# Tuning a helical minibinder against an archaeal autoantigen homolog

The surface this binder covers has two parts: a helix displaying small alanines, a leucine and charged residues, and neighboring loops that offer a methionine, prolines and exposed backbone. It belongs to Sjogrens syndrome scleroderma autoantigen 1 from unclassified Candidatus Bathyarchaeota. All structures and binding effects described here, however reasonable they look, are computed and have not been measured.

Target sequence: MSEAERRAADWLREGARMLSEACPNCGSPLFDRKGEIWCPKCNKPIIGLVERLLAASVEEEATLQRLRETLIAKLQGLEKRLRSSRNIRELTAVAHAIYMLLASLELVGKLMRGEERP

Starting minibinder, 76 residues: SYFLVIRDEAAFIADKLRGNPNASKQDKLDGLANLETMLDWINKQAPKSARLKREMRQARKAVRKAMREVRAMIAA

Structure prediction before any mutation:
Amino acid sequence: MSEAERRAADWLREGARMLSEACPNCGSPLFDRKGEIWCPKCNKPIIGLVERLLAASVEEEATLQRLRETLIAKLQGLEKRLRSSRNIRELTAVAHAIYMLLASLELVGKLMRGEERP
Amino acid sequence: SYFLVIRDEAAFIADKLRGNPNASKQDKLDGLANLETMLDWINKQAPKSARLKREMRQARKAVRKAMREVRAMIAA
Repeated sequence: MSEAERRAADWLREGARMLSEACPNCGSPLFDRKGEIWCPKCNKPIIGLVERLLAASVEEEATLQRLRETLIAKLQGLEKRLRSSRNIRELTAVAHAIYMLLASLELVGKLMRGEERP
Repeated sequence: SYFLVIRDEAAFIADKLRGNPNASKQDKLDGLANLETMLDWINKQAPKSARLKREMRQARKAVRKAMREVRAMIAA
């Protein structure tokens, strides 16, 4: 029995709940231990592992920067549509799109600074 | 394999509930939910060796047996 398997058994005996999802890093089953999701092979909370992987990825930083610039460009276009629209249905749709893009931009900013805690 | 961990833990969940006359209905429902998630995990696996396929069948059988026992405790 591997150390990961022994750890999983111990956690289950302590009241942890097995999840049907797999660890994104190693593929082991995940466990909910008093509200924290843990991987028995990595022996770490999955949220902390994900945060470190995102913060350390140079390629992900470049992708996030490109996404940020795209969101800003789309907001500029939507702002122009908001100014020129006189159709209440279009105004409602444009306002919703602006809200969603602003929420996305805030999340991207947090991820680029390493502040997101998903 | 994790199949053998699940096999043993499924039996342990049912045995613990059976041996505790003070177990609440919520304790039994929580045990059943855990067993259901174990079965879901098993059913997502695609083992390639004959040994792992055998261990998967053992785990599935143990989880289903434990689920039947806990359901009977809830219905009683």

The binder's first helix lays Y2, V5, E9 and F12 along the target helix, while I6 meets target M18. Its second helix faces the target loops through D30, N34, T37, M38, D40, W41 and K44. Each mutant is made from, and compared with, the baseline, meaning the best design so far.

## The second helix and the loop around target S20

The first mutant combines D40L and W41M and is expected to be a weaker binder. In the baseline, binder D40 rests against target S20, and W41 spreads over target M18, S20 and P29. The mutant cannot be placed reliably on the target. Losing the broad indole ring is a plausible cause, but the paired edits cannot be judged separately here.

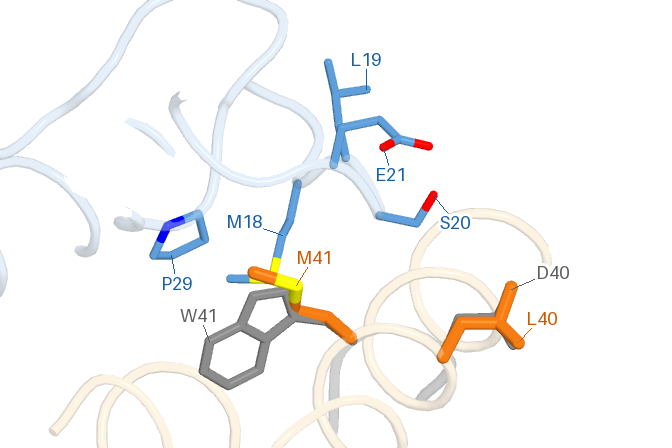
W41M and D40L near target M18, L19, S20, E21 and P29, with old side chains gray, new ones orange and target residues blue. The close-ups each come from a single predicted structure, whose polar contacts are dashed; the text goes by what most predictions agree on, which may be fewer bonds.

T37S is computed to be favorable and becomes the baseline. Threonine packs against target L19 and S20, whereas serine, one methyl group smaller, only grazes R17, M18 and S20. Elsewhere, binder Y2 gains a hydrogen bond to target S28, N34 gains one to the backbone of target A16, and E9 meets target A9. The smaller side chain may let the whole binder settle more closely.

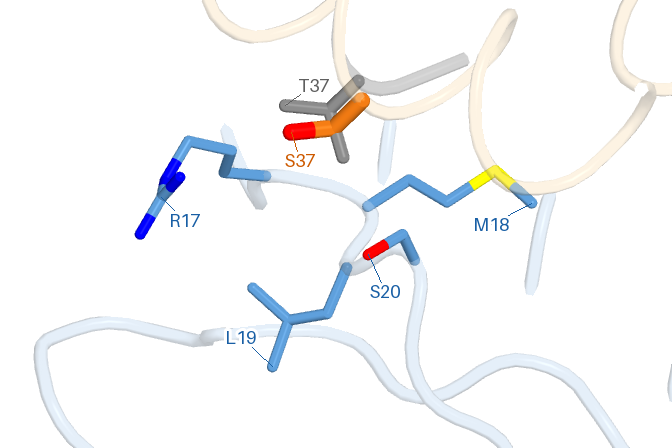
T37S beside target R17, M18, L19 and S20.

## The binder's connecting loop and second helix

N20D comes out level by the score and is not kept. Neither asparagine nor aspartate at this binder loop position holds a contact with the target, so the added charge has no evident partner.

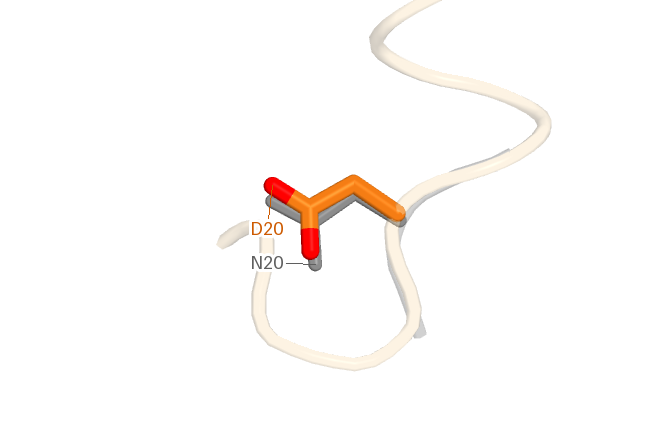
N20D, with the old binder laid onto the new pose and no target residue close enough to draw.

With K25R, predicted binding is essentially unchanged, and the baseline stands. The edit swaps one positive side chain for another on the second helix, and neither engages the target steadily.

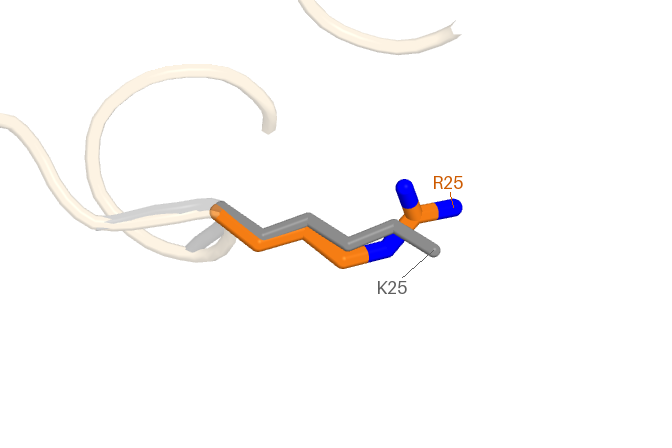
K25R, with the old binder overlaid on the new pose and no target residue within drawing range.

Pairing K25R with D40L gives a mutant that is superior by the score, and both edits are carried forward. Binder D40 only brushes target S20 in this baseline, while leucine packs against it, and binder S37 gains contact with target L19. Since K25R alone is neutral, D40L is the likely contributor, perhaps because it reaches the loop better. That also casts suspicion on W41M in the first mutant.

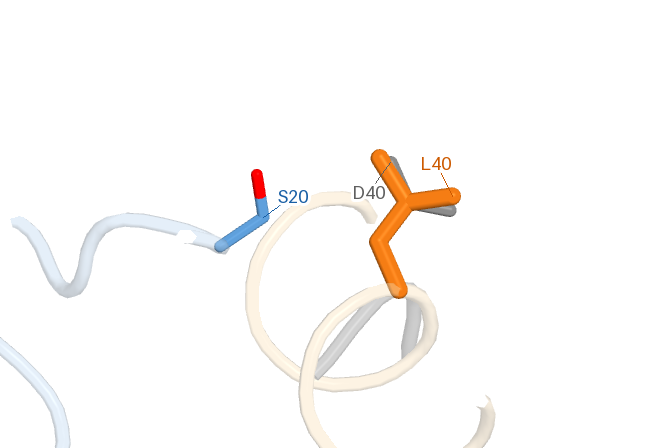
D40L next to target S20.

## The first helix against the target helix

F12R is computed to be neutral and is set aside. Binder F12 lies against target R13. Arginine keeps that packing and adds a hydrogen bond to the backbone of target L12, but it brings two positive charges together, and binder N34 loses its bond to target A16. The gains and costs may cancel.

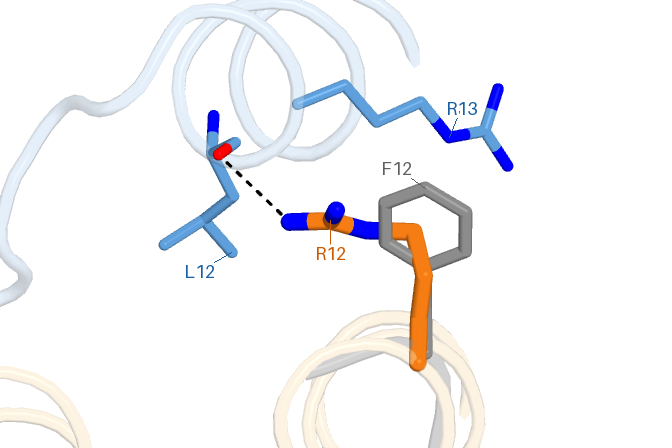
F12R alongside target L12 and R13.

F12Y, too, is expected to bind about as well as the baseline, so phenylalanine stays. Tyrosine leans on target R13 just as phenylalanine does, and its hydroxyl finds no new partner.

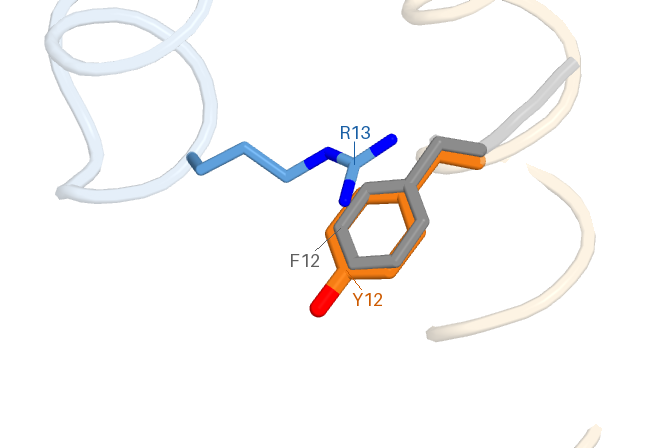
F12Y against target R13.

The mutant carrying Y2R and E9L is far inferior by the score. Binder Y2 normally nestles among target A4, E5, A8, S28, P29 and P40 and hydrogen-bonds to S28. Binder E9 touches target A9 and L12 and forms a salt bridge with R13. No dependable pose emerges for the mutant. A flexible, charged arginine seems ill suited to a niche lined with alanines and prolines, though either edit could be responsible.

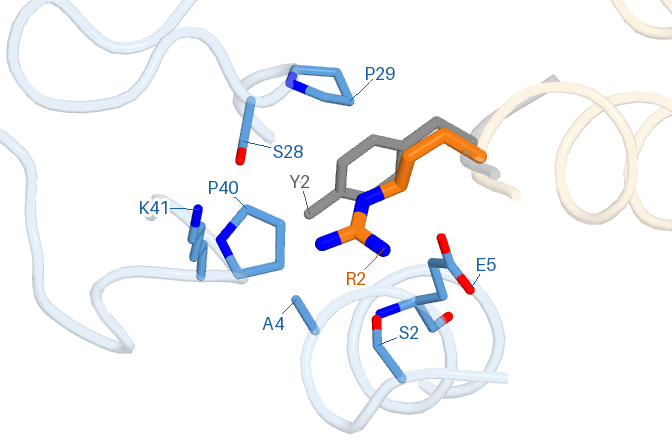
Y2R laid onto the earlier design's pose, among target residues including A4, E5, S28, P29 and P40.

Y2W makes no appreciable difference to predicted binding and is not adopted. Tryptophan retains most of tyrosine's neighbors and makes a backbone hydrogen bond with target E5, but gives up target S28, while binder V5 loses target A9. The niche appears to accept a larger aromatic ring without rewarding it.

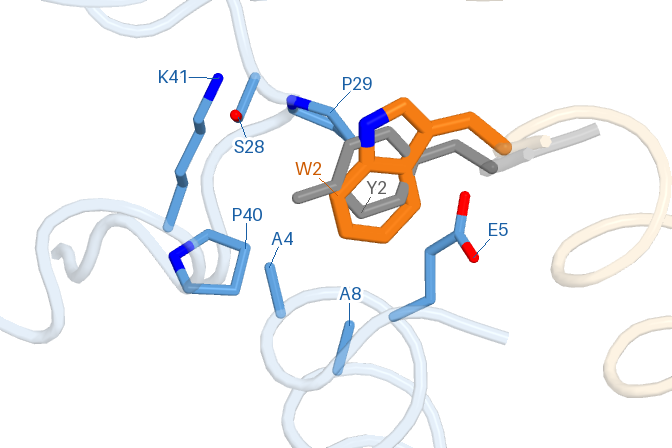
Y2W surrounded by target A4, E5, A8, S28, P29, P40 and K41.

By the score, V5F ties with the baseline, and valine remains. Binder V5 sits on target E5, A8 and A9, and phenylalanine extends further to L12 and F31. However, binder Y2 loses target A4 and A8, and E9 loses target A9. Extra bulk here seems to win contacts at its neighbors' expense.

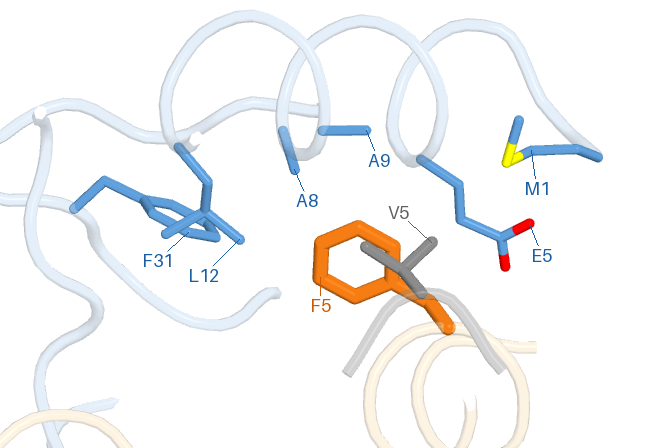
V5F with target M1, E5, A8, A9, L12 and F31.

E9G is expected to be a stronger binder and is the new baseline. Glutamate packs against target A9, L12 and R13 and pairs with the charge of R13, whereas glycine scarcely reaches L12. A hydrogen bond from binder S37 to the backbone of target M18 also disappears. These losses do not explain the gain. Glutamate might cost more in crowding or lost hydration than its salt bridge repays, but that is conjecture.

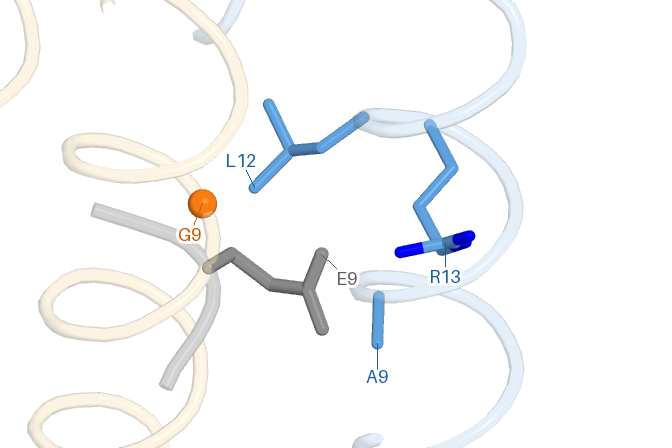
E9G facing target A9, L12 and R13.

## Contacts across both helices

Together, Y2Q and N34I are computed to be strongly unfavorable. The first edit takes the aromatic ring from the niche beside target P29 and P40. The second removes an amide that hydrogen-bonds to the backbone of target A16 and M18 and rests on R17; isoleucine's side chain cannot make such bonds. The mutant has no trustworthy pose, and the damage cannot be divided between the edits.

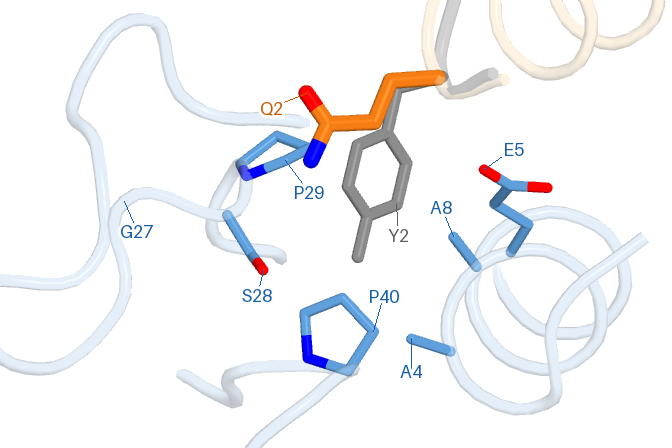
Y2Q laid onto the earlier design's pose, near target A4, E5, A8, G27, S28, P29 and P40.

L40E is neither superior nor inferior by the score, so leucine is retained. Both side chains pack against target S20. Because glutamate restores the negative charge without a clear penalty, the earlier benefit of replacing aspartate probably reflects reach or fit more than charge removal.

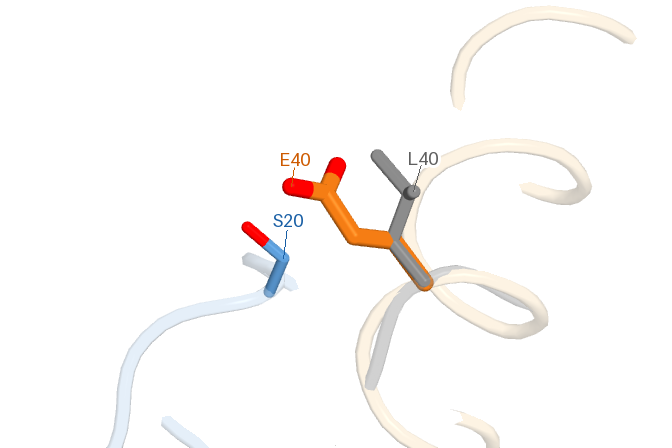
L40E beside target S20, with the old binder laid onto the new pose.

For F12M, the computed effect is negligible and the baseline is unchanged. Methionine keeps the contact with target R13 and adds L12, while binder K16 and S37 gain hydrogen bonds to the backbone of target R13 and M18, respectively. Additional contacts evidently need not improve the prediction.

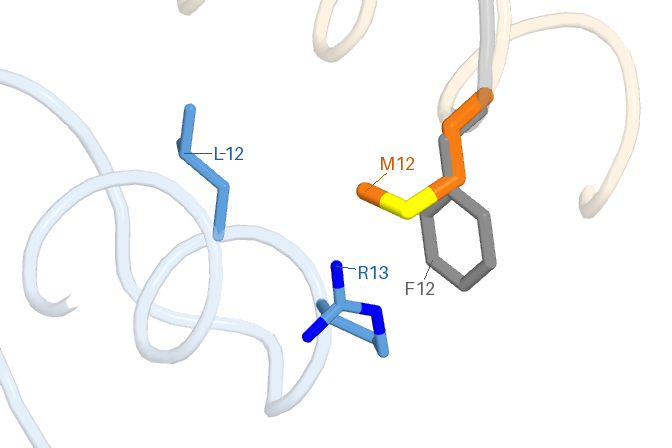
F12M next to target L12 and R13.

A much weaker binder is expected when V5W is combined with K44Q. Tryptophan keeps valine's contacts, reaches target L12, M18 and F31, and hydrogen-bonds to the backbone of E5. Glutamine preserves lysine's bond to the backbone of target S20 but lacks its charge. Binder F12, I13 and S37 gain contacts, yet Y2 loses target A4 and A8, and N34 loses its bond to target A16. The large ring may wedge these residues out of place, although K44Q could also contribute.

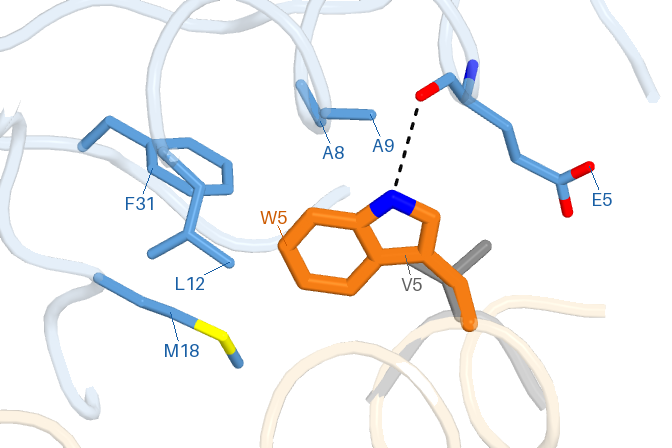
V5W among target E5, A8, A9, L12, M18 and F31, with the old binder laid onto the new pose.

Y2F is on a par with the baseline by the score, and tyrosine stays. Phenylalanine keeps all the same packing but cannot hydrogen-bond to target S28, while binder S37 regains its bond to the backbone of target M18. This suggests that the ring matters more than the hydroxyl.

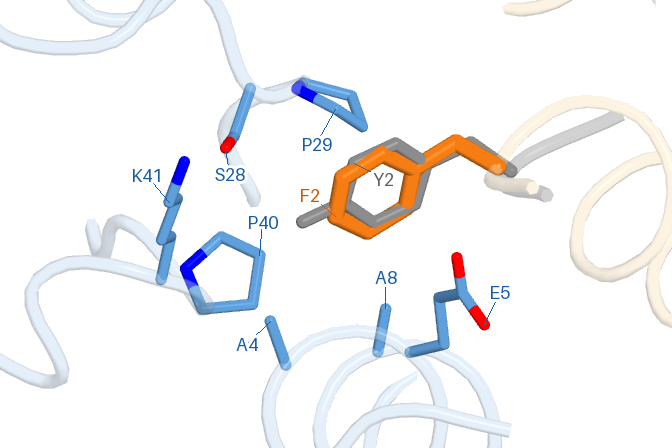
Y2F amid target A4, E5, A8, S28, P29, P40 and K41.

The combination of I6M and D30Q is computed to be unfavorable and is dropped. Methionine keeps isoleucine's contact with target M18 and adds P29, and binder S37 again bonds to the M18 backbone. Binder D30, which pairs with target R17 in the starting design, has no lasting contact in this baseline, and neither does glutamine. The contacts leave the decline unexplained, and neither edit is tested alone.

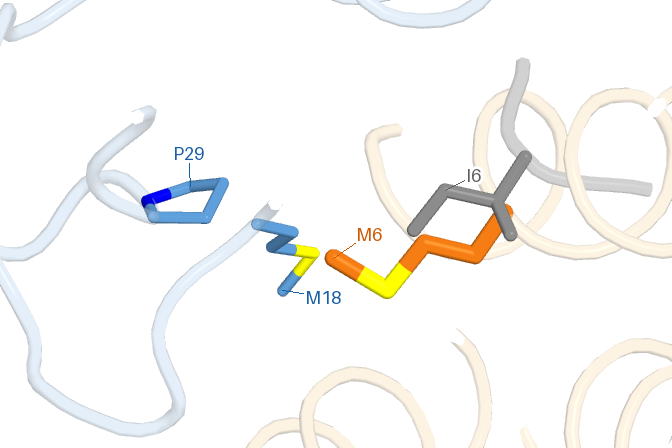
I6M beside target M18 and P29.

## The interface as a whole

The best design of the series carries E9G, K25R, T37S and D40L. It is far superior to the start by the score, and its interface is predicted with confidence.

Final sequence: SYFLVIRDGAAFIADKLRGNPNASRQDKLDGLANLESMLLWINKQAPKSARLKREMRQARKAVRKAMREVRAMIAA

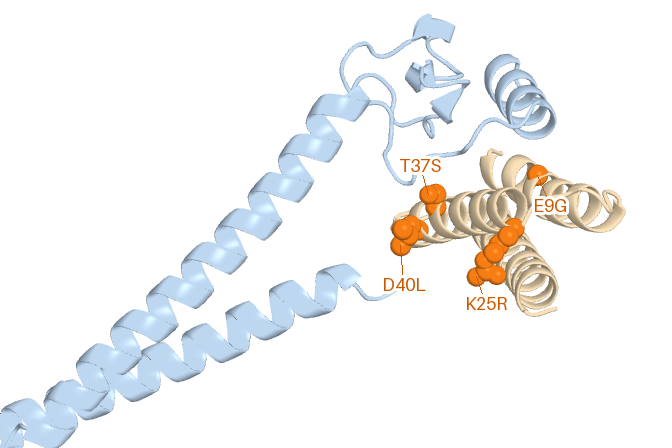
The whole final complex, with the target pale blue, the binder pale orange and side chains that differ from the start as orange spheres.

On the binder's first helix, the predictions favor an aromatic residue at position 2, between the target helix and target P29 and P40; tyrosine, phenylalanine and tryptophan serve about equally. Valine suffices at position 5, glycine is preferred to glutamate at 9, and position 12 accepts several large side chains that can lie against target R13.

On the second helix, they favor a small serine at 37 and a residue at 40 that reaches target S20, either leucine or glutamate. The best design also keeps N34 and K44 bonded to the target's loop backbone, and gathers the hydrophobic I6, M38 and W41 around target M18. The edits at binder positions 20 and 25 make little difference alone.

The changes to avoid all come from paired edits, so each is a caution: losing the ring at 2 alongside E9L or N34I, V5W with K44Q, I6M with D30Q, and probably replacing W41 with methionine. Overall, the predictions favor preserving aromatic packing and backbone hydrogen bonds over adding bulk merely to touch more of the target.